User: What surface does this antibody Fv cover on its target, an acyl-CoA thioesterase from Actinomycetota?

Target sequence: MDGYRLVRAQEVEFRDLDGLGHVNNAVYLNYLENAKVEYFREVVGAGSLETLGIVADVKIAFRSPAFFGEILAIGIRVGEVGTKSLRFDFEVRGPDERLIAEGSSVHVAFDYETREPVAVPGEWRRRIEAYEAESLATT

Starting design: VH: EVQLQQSGVELVRAGSSVKMSCKASGYTSTSYITNWVKQRPGQGLEWIGYNLARYDFTAYNEKFKGKTTLTVDKSSSTAYMQLRSLTSEDSAVYFCARRTNDGGRLAFDYWGQGTTLTVSS VL: DIQMTQIPSSLSASLGDRVSISCRASQDIKNFVNWYQQKPDGTIKLLIYFASKLYSGVPSRFSGSGSGTDYSLTISNLEQEDIATYFCQQYIDKPFTFGGGTKLEIK

In silico complex, binder last:
Amino acid sequence: MDGYRLVRAQEVEFRDLDGLGHVNNAVYLNYLENAKVEYFREVVGAGSLETLGIVADVKIAFRSPAFFGEILAIGIRVGEVGTKSLRFDFEVRGPDERLIAEGSSVHVAFDYETREPVAVPGEWRRRIEAYEAESLATT
Amino acid sequence: EVQLQQSGVELVRAGSSVKMSCKASGYTSTSYITNWVKQRPGQGLEWIGYNLARYDFTAYNEKFKGKTTLTVDKSSSTAYMQLRSLTSEDSAVYFCARRTNDGGRLAFDYWGQGTTLTVSS
Amino acid sequence: DIQMTQIPSSLSASLGDRVSISCRASQDIKNFVNWYQQKPDGTIKLLIYFASKLYSGVPSRFSGSGSGTDYSLTISNLEQEDIATYFCQQYIDKPFTFGGGTKLEIK
């Protein structure tokens, strides 16, 4: 299975390159951040960066480089909804479907006024689980 | 045998809209970016924007946002450009062009024959 | 927007001549420049990409050179078929911009 219902296109700009002529590894974190924001807007209906919470962990495997002018496909999903956390899974592919990067990141739901981790709202859990269950349905 | 075949001459009234086509053949068009370029006499060539059908991805020159809509029909390998609210400034030849798909070579290697648009008042 | 200033705007030369067309960018474009030929019938073809790389099937009498902000297209041993308008194009940043063109005529 492809396994990704939400797919974001990302163009590699000249400024994204390192001195070796391919995308700087750190730039993929920016691409991923944009994809997570889009996921939350589309699936949860939350429109602010505060709703992402804080990043507790990121794992990225770099499989092949990306180059200036390529348009990358970034698949993003929630693979697990914990009590206070979400695990995003992601995959980055080139225009030739070449696997460029893959991995996961963990976000902790966070109340910025109290500065405390909080439970993932029940409404968020229900929407995310419904969204991801539809992607796993067979026809 | 790579070809980009554009639709024919358009004569349209100011204030209306027009939609012109660019049919690709001889290559897998969903894997290549299709650019659009405007040519007026005395003003040279202007890049309008592009579309990549595989991801329904579109980029525009800011000058042409609001004026143009770029779309694609994957089943017919045909890219479209719609121009709206036409004025005499829109009278030009419009080209579609394929961008190269290898090694960071971002050049327009195959061009359509052009579609001439004349906007009358 | 990156401005591309192309000179001369027109050029008249004899068969067998060597001519050069200049293209200056308003900022360093790091060799991200292409050269195109537009024949009198309106058809457009790629000649040179990445400042100096000859596109497949293009005669070797065409060459590109330059760096930074200053680039050139050189045509050696002009032939009748070289009657055309020539354009440079930068592609480092959007919007991609073209030079104003150089119309080449043979005396």

Reply: It covers a patch of strands and loops. The heavy chain lies over target A9, E11, G69, I71 and A73, the light chain meets F14 and the acidic pair E11 and E13, and both reach F68. Numbering is sequential along each chain and follows no antibody scheme. All structures and effects described here are computed, and none is confirmed by experiment.

User: What happens with heavy-chain R99K and L106D? R99 hydrogen-bonds to the backbone of target G69, and L106 rests against F68 and G69.

Reply: The pair is expected to reduce affinity sharply, so the starting design stays. No reliable binding pose emerges. Aspartate puts a charge beside an aromatic ring, and lysine has fewer hydrogen-bond donors than arginine, so either could be responsible.

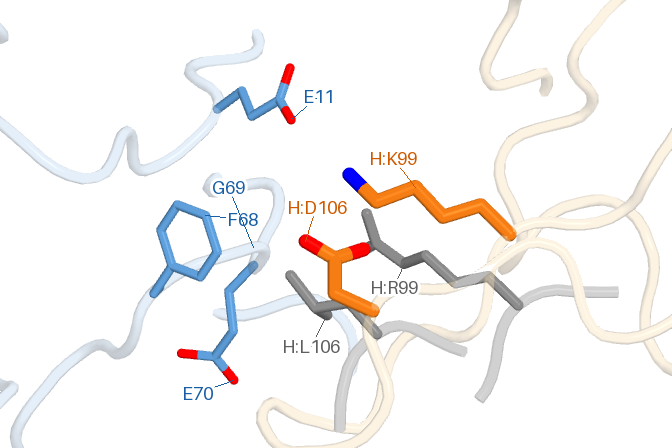
Heavy-chain R99K and L106D near target E11, F68, G69 and E70, with old side chains gray, new ones orange and target residues blue. Only one of the repeated predictions is pictured each time, with dashes for its possible hydrogen bonds; the text counts only contacts that most of the models share.

User: What about heavy-chain D102I, in CDR-H3, where the aspartate has no stable contact with the target?

Reply: This mutation is expected to enhance affinity, and the variant becomes the best design so far. Isoleucine makes no lasting contact either, so contacts don't explain the gain. Removing a negative charge may help near an acidic surface, or the loop may settle differently.

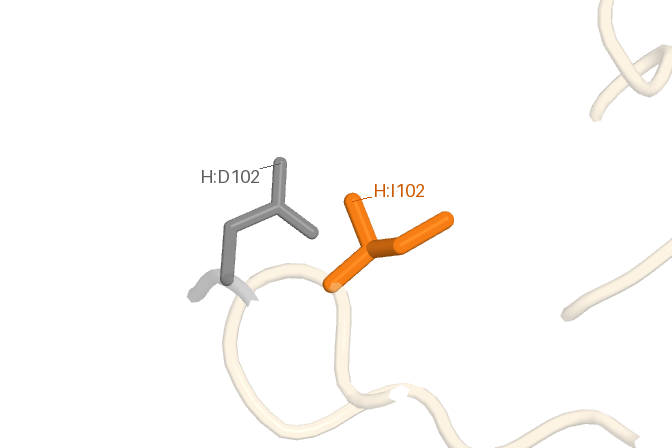
Heavy-chain D102I, with no target residue near enough to draw.

User: With I102 in place, how do heavy-chain Y50K and light-chain F32D fare? Y50 touches and hydrogen-bonds to target E11, while F32 lies against F14 and F68.

Reply: They are computed to be strongly unfavorable and are dropped. The antibody has no dependable pose. Two aromatic rings become charged groups at once, and aspartate seems a poor partner for two phenylalanines, though its share of the loss is unknown.

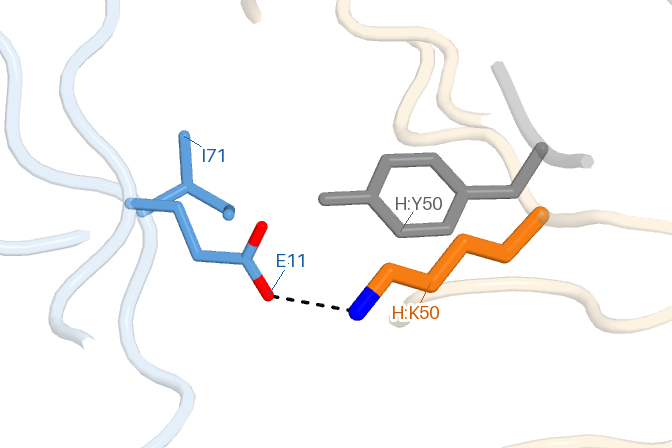
Heavy-chain Y50K beside target E11 and I71.

User: And heavy-chain R54H with light-chain I92M? In the best design so far, R54 forms a salt bridge with target E97 and a hydrogen bond to the P95 backbone, and I92 touches F14.

Reply: This variant is expected to reduce affinity and is set aside. The pose moves, and H54 holds no steady contact, while M92 still meets F14. The shorter, mostly neutral histidine may cost an anchor, but the flexible methionine could also contribute.

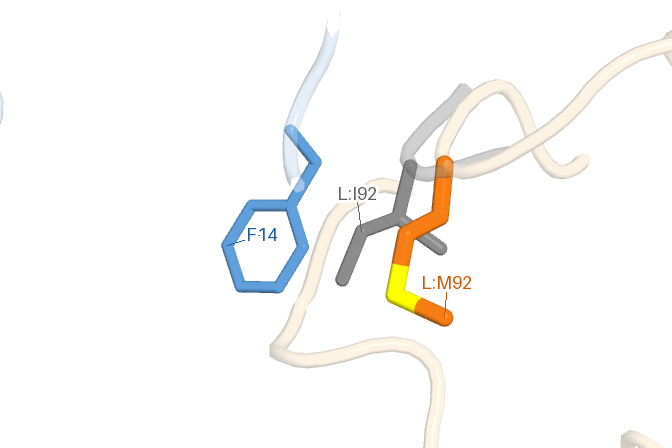
Light-chain I92M next to target F14.

User: Suppose heavy-chain Y50P and F57M replace the tyrosine bonded to target E11 and the phenylalanine covering A9 and I71?

Reply: Predicted affinity is essentially unchanged, and neither mutation is kept. Neither new residue engages the target consistently, and the antibody repositions. Heavy-chain R54 trades P95 and E97 for a salt bridge with target E42, Y55 leaves A73, and N101 gains a hydrogen bond to the G69 backbone. The new contacts may offset the lost ones.

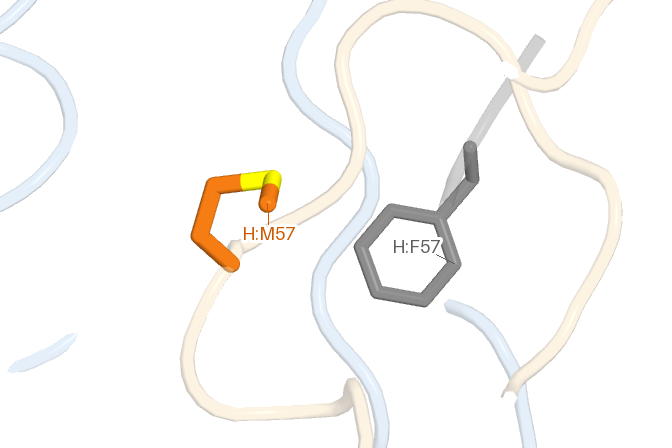
Heavy-chain F57M, with the old binder overlaid on the new pose and no target residue near enough to draw.

User: What does heavy-chain R99K do alone? Here the arginine has a salt bridge to target E11 as well as its bond to the G69 backbone.

Reply: Even alone, it is computed to be highly unfavorable, so arginine stays. Lysine keeps the salt bridge but loses the backbone hydrogen bond. Positive charge is apparently not enough: arginine's broad guanidinium group can serve both partners. This mutation could account for much of the loss seen alongside L106D.

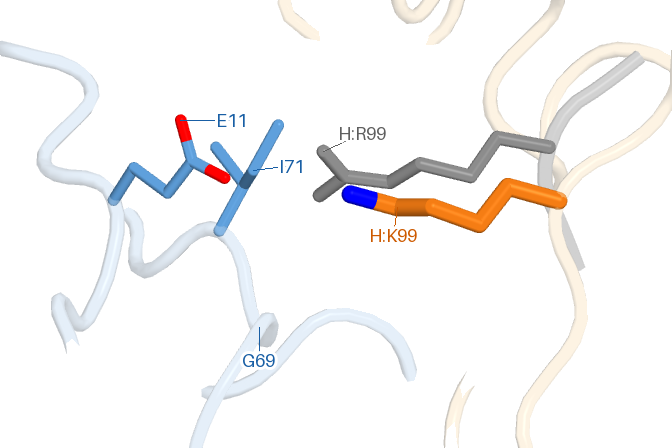
Heavy-chain R99K among target E11, G69 and I71.

User: How about heavy-chain R54S and light-chain Y91H? R54 holds target P95 and E97, and Y91 sits against F68.

Reply: The computed effect is about neutral, and the best design so far stands. Serine makes no regular contact, and histidine only grazes F68. The R54 contacts therefore seem dispensable in this combination, which cautions against blaming their loss alone for the R54H and I92M result.

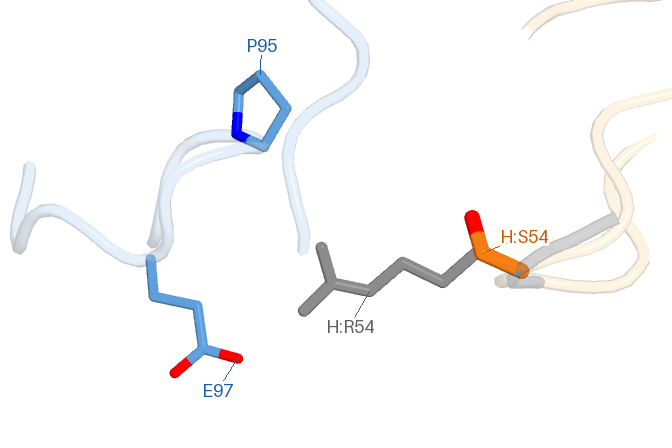
Heavy-chain R54S with target P95 and E97.

User: What if heavy-chain Y50D and F57W are combined, again changing the residues that meet target E11, A9 and I71?

Reply: Little change in affinity is expected, and the pair is not adopted. D50 has no persistent contact, whereas W57 spreads over target V7, R8, A9, I71 and A73. Heavy-chain R54 adds packing against E97, but Y55 loses A9, and light-chain K94 loses its salt bridge to E13. The larger ring's coverage may just balance these losses.

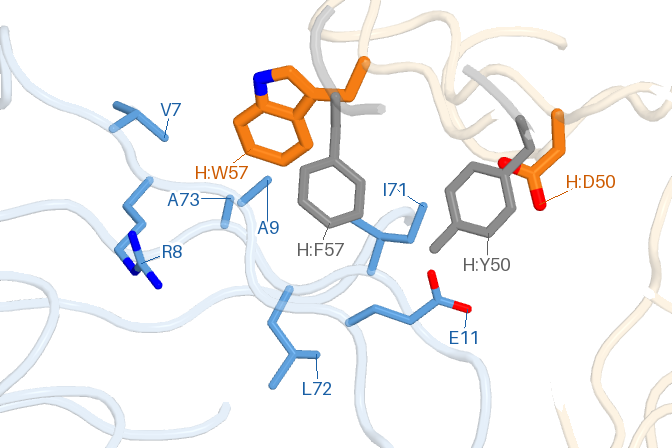
Heavy-chain F57W and Y50D by target V7, R8, A9, E11, I71 and A73.

User: What comes of heavy-chain R54K with F57H? The old residues contact target P95 and E97, and A9 and I71, respectively.

Reply: Together they are computed to be favorable, and both join I102 in the best design so far. K54 retains the E97 salt bridge without the P95 bond, H57 touches A9, and heavy-chain N101 gains a hydrogen bond to the G69 backbone. The smaller side chains may let CDR-H3 seat better, although neither mutation can be credited separately.

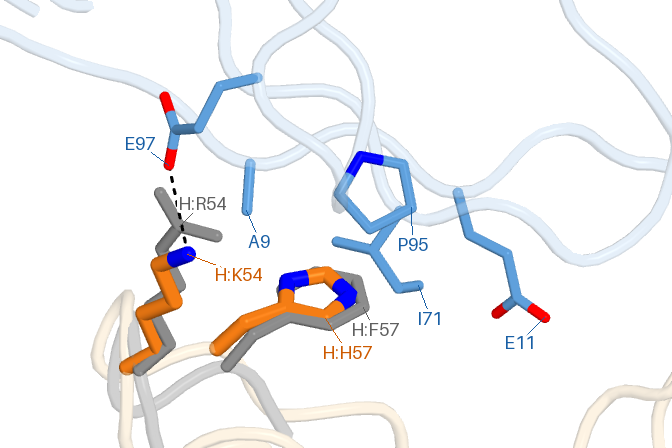
Heavy-chain F57H and R54K with target A9, E11, I71, P95 and E97.

User: On that background, what about heavy-chain Y50K and R99P? Both original residues bond to target E11, and R99 also bonds to G69.

Reply: These are expected to reduce affinity greatly and are discarded. No credible pose is found. Proline can supply neither of arginine's bonds and constrains the loop backbone. Given the effect of R99K alone, losing arginine may suffice to explain this, leaving the role of K50 uncertain.

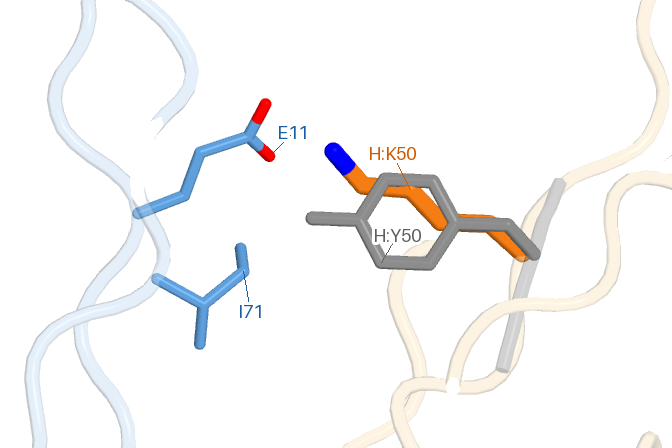
Heavy-chain Y50K near target E11 and I71, with the variant overlaid on the earlier design's pose.

User: And heavy-chain Y50F with H57Y, where Y50 hydrogen-bonds to target E11 and H57 rests on A9?

Reply: Predicted affinity stays about level, so Y50 and H57 remain. F50 only brushes E11, but Y57 hydrogen-bonds to it and lies against A9, E11 and I71. One tyrosine hydroxyl seems to stand in for the other. Elsewhere in the heavy chain, K54 gains the P95 backbone bond, while R99 loses its E11 salt bridge and N101 its G69 bond.

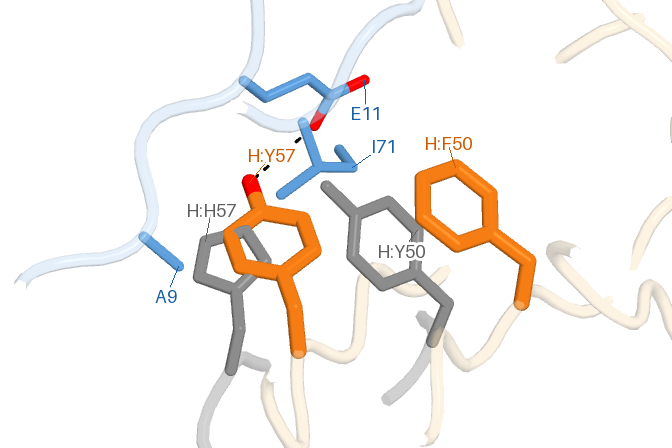
Heavy-chain H57Y and Y50F around target A9, E11 and I71.

User: What do heavy-chain Y55L and light-chain F32Y do? Y55 covers target V7, A9 and A73, and F32 contacts F14 and F68.

Reply: The combination is expected to enhance affinity, and both mutations enter the best design so far. L55 keeps A9 and A73 but releases V7, Y32 keeps both phenylalanines, and heavy-chain Y50 picks up contact with I71. Leucine may fit the small alanines more snugly while tyrosine preserves aromatic packing, but their contributions are not separated.

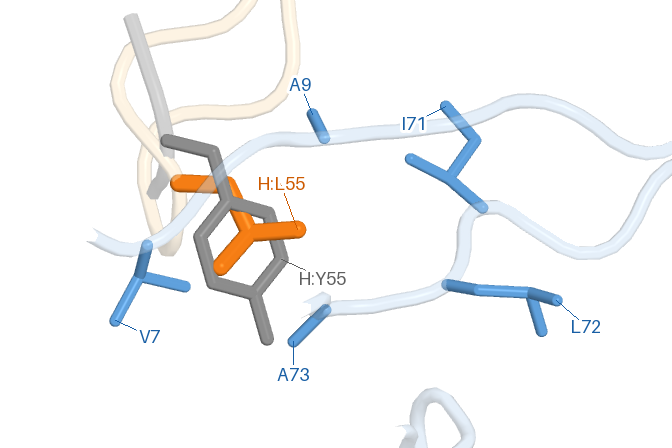
Heavy-chain Y55L over target V7, A9, I71, L72 and A73.

User: How does heavy-chain T100G with light-chain K30E turn out? T100 has no consistent target contact, and K30 leans on F14.

Reply: It is computed to be unfavorable and is not carried forward. G100 also lacks steady contact, and E30 still touches F14. Heavy-chain L55 gains I71, but R99 loses its salt bridge to E11. Glycine might loosen the loop beside R99, or glutamate might be repelled by the acidic surface.

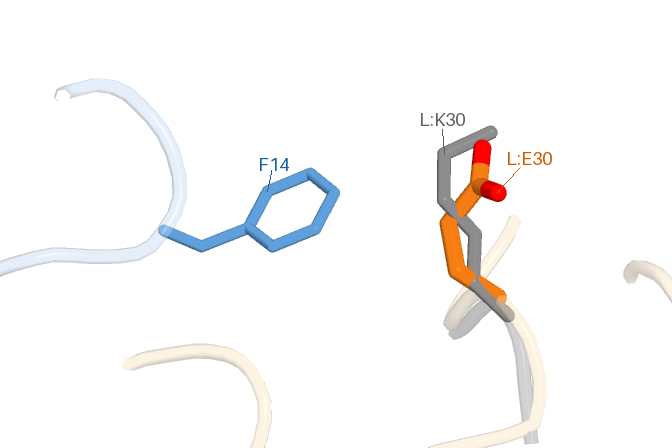
Heavy-chain T100G's partner mutation, light-chain K30E, beside target F14.

User: What about heavy-chain G104N and L106Q? G104 just skims target F68, while L106 lies against F68 and G69.

Reply: Affinity is expected to fall, so both are left out. N104 reaches target F67, and Q106 keeps G69 but loses F68. A polar amide probably suits that ring less well than leucine does, though replacing glycine could also strain the loop.

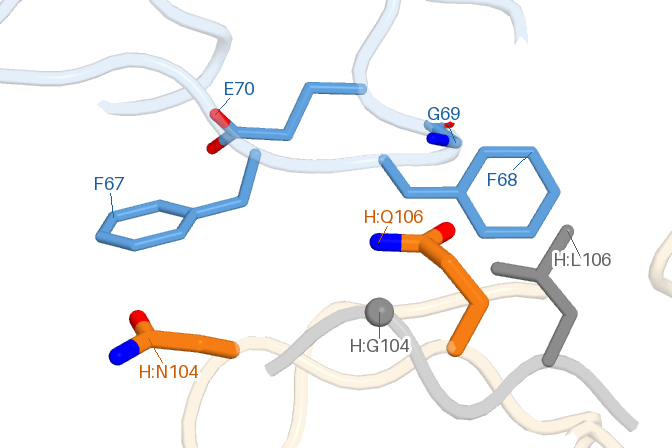
Heavy-chain L106Q and G104N near target F67, F68, G69 and E70.

User: Which design is best overall?

Reply: It carries heavy-chain R54K, Y55L, F57H and D102I with light-chain F32Y. Its predicted affinity is far better than the start's, though the modelled interface has only moderate confidence.

Final design: VH: EVQLQQSGVELVRAGSSVKMSCKASGYTSTSYITNWVKQRPGQGLEWIGYNLAKLDHTAYNEKFKGKTTLTVDKSSSTAYMQLRSLTSEDSAVYFCARRTNIGGRLAFDYWGQGTTLTVSS VL: DIQMTQIPSSLSASLGDRVSISCRASQDIKNYVNWYQQKPDGTIKLLIYFASKLYSGVPSRFSGSGSGTDYSLTISNLEQEDIATYFCQQYIDKPFTFGGGTKLEIK

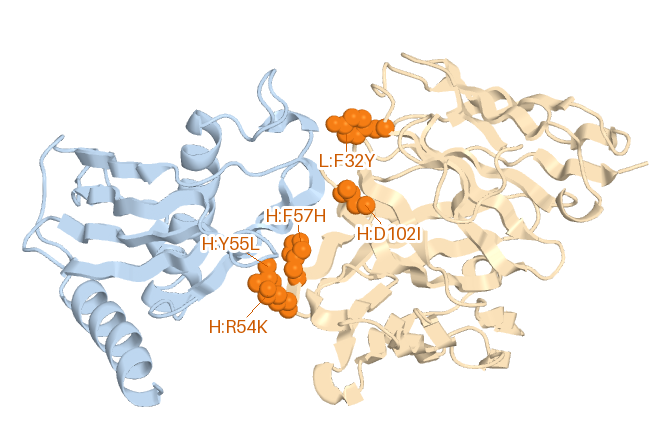
The whole final complex, with the target pale blue, the binder pale orange and side chains that differ from the start as orange spheres.

User: So what does this target want from a binder?

Reply: The predictions most clearly favor arginine at heavy-chain 99, linking target E11 to the G69 backbone. Heavy-chain N101 adds backbone hydrogen bonds at F68 and G69, and light-chain K94 pairs with E11 and E13. They also favor nonpolar or aromatic cover for target F14 and F68, supplied by light-chain Y32, Y91 and I92 and heavy-chain L106. Isoleucine is preferred to aspartate at heavy-chain 102, despite making no steady contact.

CDR-H2 appears more tolerant. The favored set has heavy-chain Y50 bonding to E11, K54 reaching P95 and E97, and L55 and H57 covering A9, A73 and I71, the last shared with I33 and L52. Extra bulk at 57 brings no net predicted gain in the pairs tried.

Above all, the predictions argue against replacing heavy-chain R99, even with lysine. On weaker evidence from paired mutations, they discourage lysine at heavy-chain 50, polar or charged residues at heavy-chain 106, and acidic residues at light-chain 30 and 32.